# Shaping a minibinder for a CBS domain protein

The target is a CBS domain-containing protein from Nitrospinaceae.

Target sequence: MFEKLKAIKVSTVMTQPVVCSSADTSARDILEKLNSSGFSGMPICEENIVLGIVSEKDIMQLLLQGKSLSSTFASEFMTRDVITADQNCYMLSVVKSFIDNQILRLPITDQGKLVGIITRHDLLKFILDATPEFSLVP

Starting binder: SRIRRILRNIKNMIRAAIAEEPTEEAEELLAEVEELQERLENGESERELLDEVIDAILKLVVAMDDQEERRKRSQ

The two are predicted to dock like this:
Amino acid sequence: MFEKLKAIKVSTVMTQPVVCSSADTSARDILEKLNSSGFSGMPICEENIVLGIVSEKDIMQLLLQGKSLSSTFASEFMTRDVITADQNCYMLSVVKSFIDNQILRLPITDQGKLVGIITRHDLLKFILDATPEFSLVP
Amino acid sequence: SRIRRILRNIKNMIRAAIAEEPTEEAEELLAEVEELQERLENGESERELLDEVIDAILKLVVAMDDQEERRKRSQ
């Protein structure tokens, strides 16, 4: 049933290239990037080293706090305790990481450098394709 | 609907897992899936339920792998 989850590496499933921003990027510019890419969040990086993650929800919280999006920068509001995974991790390990750490998206690295990202919807798509029993009518 | 079919199928898989080895985690997951089915039958949109359905699927994958690994160790 789960042979593909144990045999398929995240590098073959992840989104690449990954859209990211520097810590000095304004919330306004980040929101524009999220809108144009269709993603709800992105990594914050310097020289492809992940420093944090920001999301549309984080930016909406800034607005609710009355902050200016053009003068508030990623370093001020990004989540810094970022869970990442190496591109050679198998998909089962990735699923476990999402559950164990309660995360929405996972940056993928190659020797510590950002190379991709995977989301919960990516996991759903992979699992449904790999395990047709979940969606088939008997 | 596709979500309704997925919920039915994962519920049956959870029941089979409980029949082999009842665990608190599997019993809780069954209750979660049954609640999602009830909410869908009561008119909640599939869009509103999708994130919780994804969570249930991920939990089931981990639970079934854990059960398989325990089965291998008992041989």

All structures and outcomes here are model predictions, and none has been checked by experiment.

## Helix 1 and the hydrophobic core

What happens when R5N shortens a binder arginine that rests against the target's S135 and V137? Predicted binding is stronger, and this design becomes the reference, the best so far, on which the next trial builds. N5 only grazes the target, but the binder's R8 now hydrogen-bonds to the backbone of target L136 and contacts P138. The benefit may be indirect, coming from how the target's tail settles along helix 1.

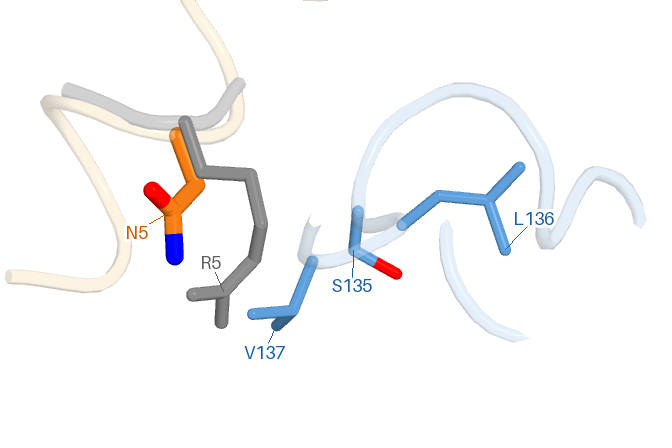
R5N beside target S135, L136 and V137, with the old side chain in gray, the new one in orange and target residues in blue. In every panel, a dashed line is a polar contact in that particular model; the text goes by what most predictions agree on, which may be fewer bonds.

How does the binder respond to I6E, I54V, I57V and L58V together? On the target, I6 touches L128 and S135; I54 meets R120, H121 and L124; I57 meets I127 and F134; and L58 lies against V95, I99 and L123. The combination is far inferior by the score and is dropped. The model cannot place this binder reliably. Putting a charge beside a leucine while trimming several hydrophobic side chains plausibly removes too much nonpolar surface.

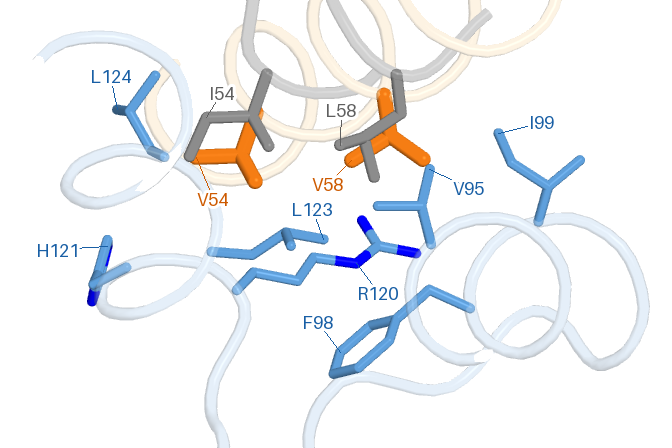
L58V and I54V near target V95, I99, R120, L123 and L124.

What about I10A, at a contact with target F134, paired with L58F, where leucine meets target V95, I99 and L123? The pair is predicted to boost binding and joins the reference. A10 still touches F134, while F58 keeps the leucine's partners and adds target F98, R120 and I127. The ring probably fills this hydrophobic pocket more fully, though the trial does not separate the two mutations.

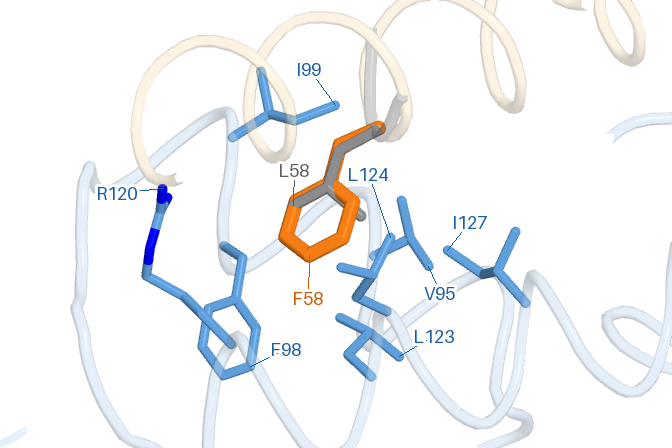
L58F among target V95, F98, I99, R120, L123 and I127.

What follows if F58Y adds a hydroxyl to that ring while V61L enlarges a valine touching target F2 and I127? The modelled interaction gets much weaker, so neither is kept. No dependable bound structure emerges. A buried hydroxyl without a partner, crowding by the leucine, or both could be responsible.

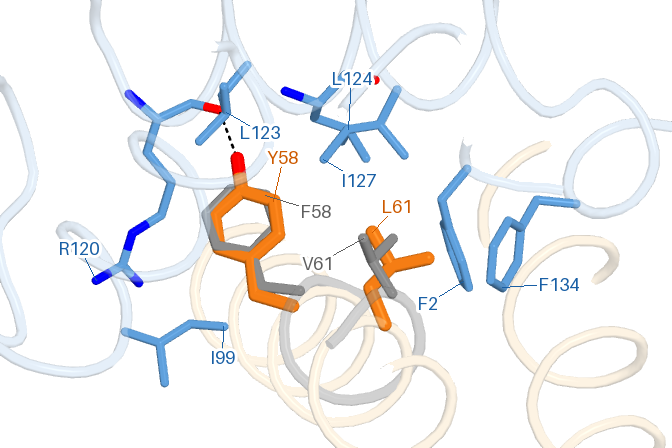
F58Y and V61L with target F2, I99, L123, I127 and F134.

## Around the target's two ends

Binder D65 forms a salt bridge with target K6 and touches L92, so what does D65Y do? It is expected to reduce affinity sharply, and aspartate stays. The tyrosine contacts target F2, K6 and L92, but the salt bridge is gone, as is the one from binder E69 to K6. Binder V61 also loses target F2. A ring appears to be a poor trade for charge pairing here, and it may displace its neighbours.

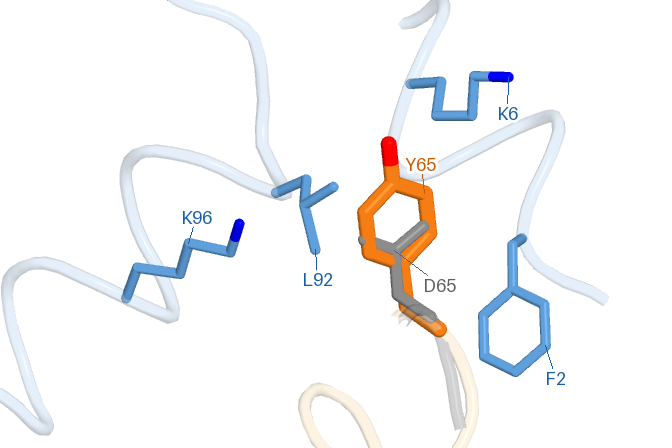
D65Y beside target F2, K6, L92 and K96.

How does M13Q fare, replacing a methionine that lies against target E133 and F134? Predicted binding is weaker, and the reference keeps M13. Q13 touches target M1 and F134, while binder R8 and N9 lose their hydrogen bonds to target L136. Glutamine is about as long as methionine, but its polar amide probably suits the neighbouring aromatic ring less well.

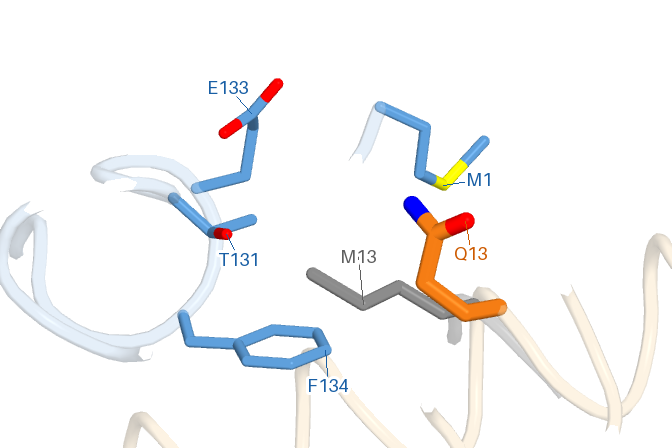
M13Q near target M1, E133 and F134.

What comes of combining R8Y and D55H? R8 bonds to the backbone of target L136 and touches P138, and D55 makes a salt bridge with target R120. The pair is predicted to diminish binding and is set aside. Y8 retains only the P138 contact, and H55 has no lasting partner. Either lost polar interaction could contribute.

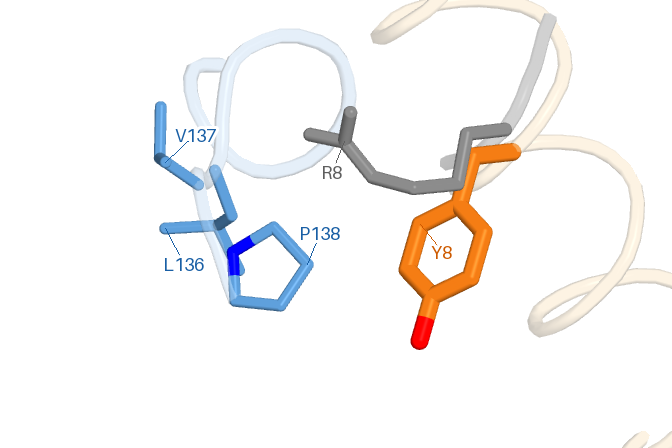
R8Y alongside target L136, V137 and P138.

And if N5S shortens a residue that skims the target's tail, while V61A trims the contact with target F2 and I127? This design is far inferior by the score, so the reference stands. S5 makes no stable contact, A61 reaches F2 but not I127, and binder R8 lets go of the tail. A gap beside I127 is a plausible cause, although the changes along helix 1 may matter too.

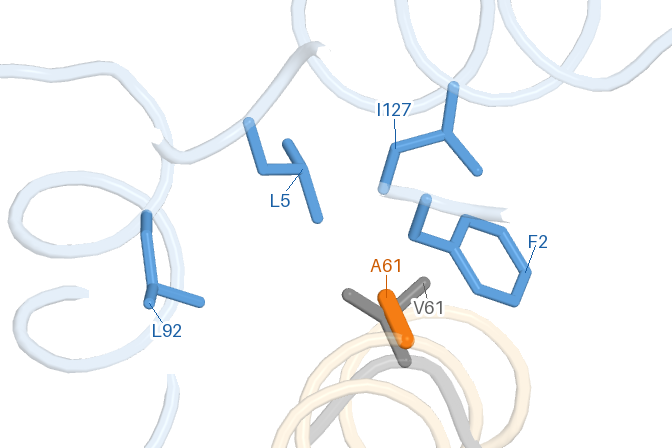
V61A with target F2, L5, L92 and I127.

What do I6M and L50M bring, where I6 touches target L128 and L50 just brushes L124? Predicted binding is much weaker, and both are discarded. M6 reaches target L124 as well as L128, and M50 remains marginal. Elsewhere on helix 1, binder R8, A10 and M13 each lose a contact. Replacing a branched isoleucine with a longer, flexible chain may shift the helix, but the contacts do not readily explain so large a drop.

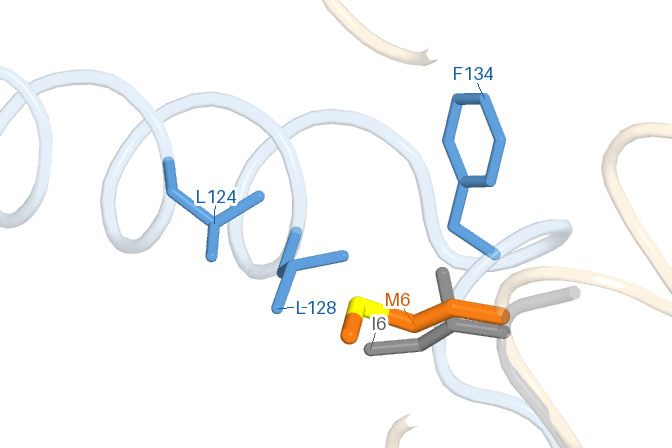
I6M near target L124, L128 and F134.

How do D51E and V61Y play out? D51 holds target R120 through a salt bridge and a backbone hydrogen bond, and V61 sits against target F2 and I127. The mutations are expected to reduce affinity greatly and are not retained. The binder's position becomes too uncertain to read contacts from. Tyrosine may be too bulky for the valine's space, though the longer acid cannot be cleared of blame.

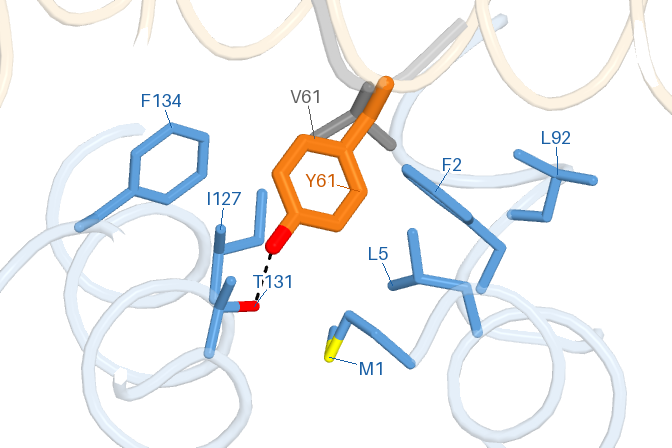
V61Y among target F2, L5, L92, I127 and F134.

What happens when N9A, I54T, I57V and M64S all shrink side chains? N9 hydrogen-bonds to the target backbone at E133, F134 and L136. I54 touches target R120 and L124, I57 touches L124, I127 and F134, and M64 meets F2. The modelled interaction gets stronger, and all four enter the reference.

A9 gives up the hydrogen bonds and simply rests on target F134, while T54, V57 and S64 keep their predecessors' partners. Binder R8 releases the tail, but binder I6, F58 and L60 gain target F134, L124 and F2, respectively. Smaller side chains may let the hydrophobic surfaces sit closer, although no single mutation can take the credit.

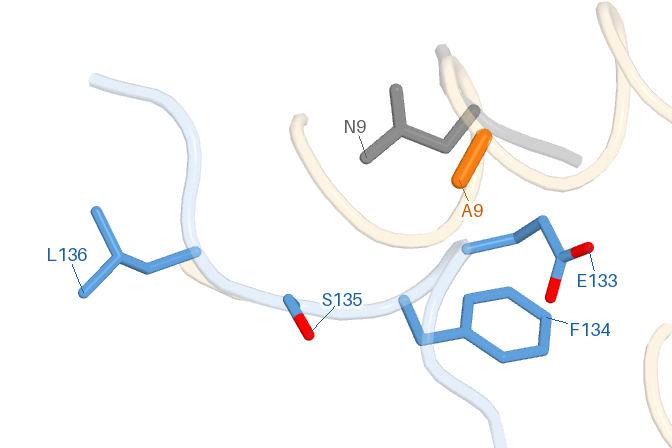
N9A beside target E133, F134, S135 and L136.

What is the effect of M13H with D51P, given that M13 now touches target F2, E133 and F134 and D51 still pairs with R120? The result is inferior by the score, leaving the reference unchanged. H13 touches only target M1, and binder V57 loses F134. P51 keeps the backbone hydrogen bond but cannot form the salt bridge. Poorer packing around F134 would echo M13Q, though the missing charge may also count.

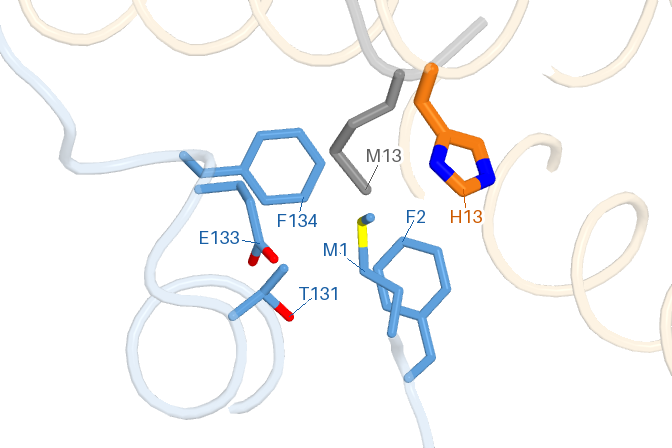
M13H with target M1, F2, E133 and F134.

## The rim and the outer surface

Does it matter if L50F puts a ring where leucine only grazes target L124? Predicted binding is about the same, so L50 stays. F50 makes fuller contact with L124, but extra packing at this edge seems to be worth little.

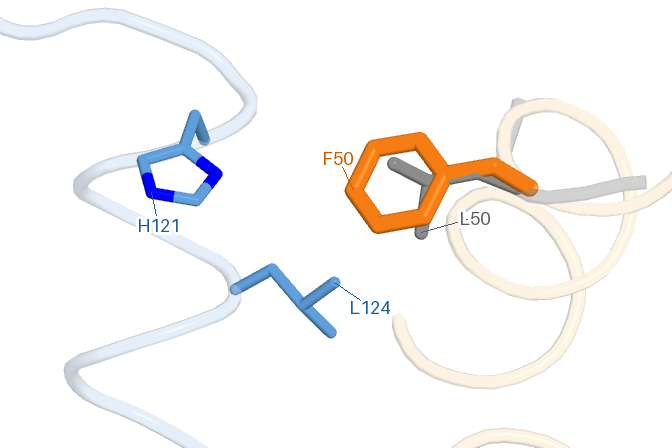
L50F near target H121 and L124.

What if that same L50F is joined by N12R, at a binder position with no regular target partner? The design is level with the reference by the score and is not adopted. R12 hydrogen-bonds to the backbone of target L136, and F50 again lies against L124. An exposed hydrogen bond may gain little over the bonds to water that it replaces.

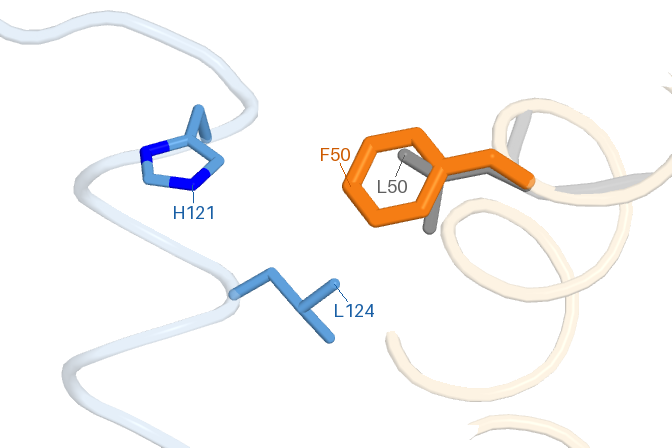
L50F, made here alongside N12R, with target H121 and L124.

How does N12R behave with N42A on helix 2, when neither asparagine steadily touches the target? The modelled interaction is essentially unchanged, and neither is carried forward. This time R12 only skims target E133 and L136, suggesting that its hydrogen bond is easily lost. A42 remains out of contact.

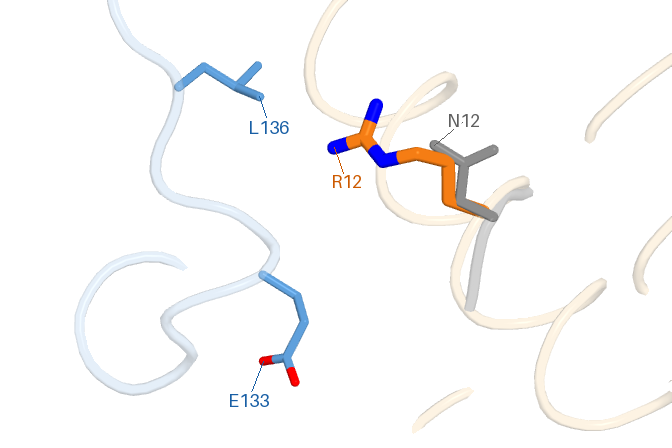
N12R beside target E133 and L136.

What does E21D do in a binder loop that lies clear of the target? Expected affinity holds steady, and the reference keeps E21. The aspartate has the same charge and likewise finds no partner, which probably explains the result.

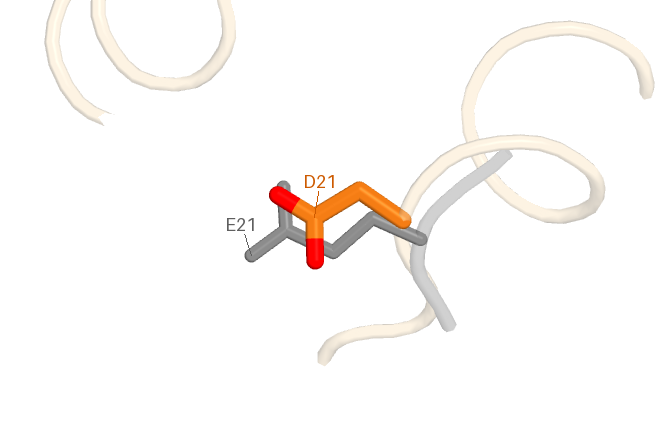
E21D, with no target residue near enough to be drawn.

Where do A9G, E48A, D55N and A63L lead? A9 rests on target F134 and D55 pairs with R120, while binder E48 and A63 have no consistent target contacts. Predicted binding is much as before, and the reference stays. G9 only brushes target E133 and F134, N55 hydrogen-bonds to R120, and A48 and L63 remain uninvolved. Binder R8 regains the tail and M13 adds target T131, so small gains and losses may cancel.

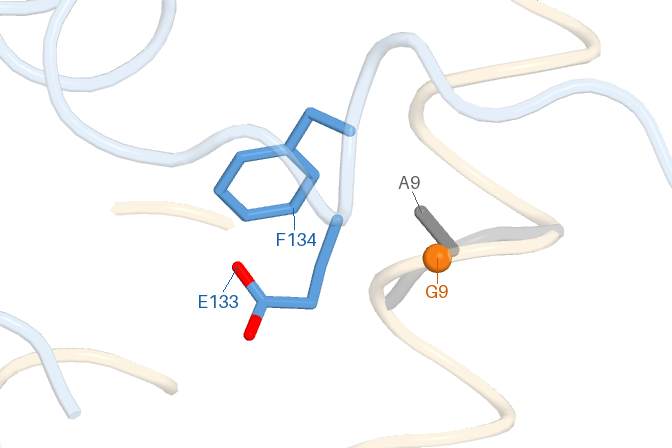
A9G next to target E133 and F134.

## The whole interface

The best design carries R5N, N9A, I10A, I54T, I57V, L58F and M64S. It is far superior to the starting binder by the score, and its interface is predicted with confidence.

Final binder: SRIRNILRAAKNMIRAAIAEEPTEEAEELLAEVEELQERLENGESERELLDEVTDAVFKLVVASDDQEERRKRSQ

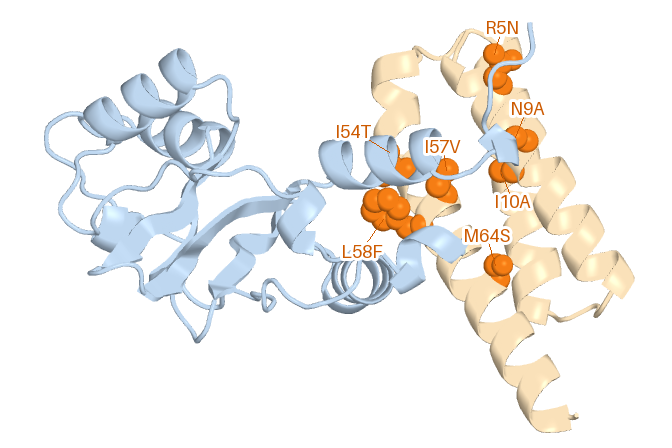
The final complex, with the target in pale blue, the binder in pale orange and side chains that differ from the start as orange spheres.

The predictions favor a closely fitted hydrophobic core on helix 3. Binder F58 places an aromatic ring in the pocket lined by target V95, F98, I99, L123, L124 and I127. Beside it, V61 offers a compact, branched side chain to target F2, L5, V95 and I127. Every design with a larger or smaller residue at 61 fares much worse, though each carries another mutation too. On helix 1, I6 and M13 supply nonpolar surface around target L128, F134 and F2, and the smaller residues at binder positions 9, 54, 57 and 64 are favored as a group.

Around that core, the models prefer acids facing the target's positive charges: D65 toward K6 and K96, and D51 and D55 toward R120, although a hydrogen-bonding asparagine at 55 is tolerated in one combination. They argue against tyrosine at binder position 65 and polar replacements at 13 and, less directly, against replacing I6 or putting valine or tyrosine at 58. Extra rim contacts and hydrogen bonds to the target's tail bring no dependable gain in predicted binding, so the fit of the core and the pairing of charges come first.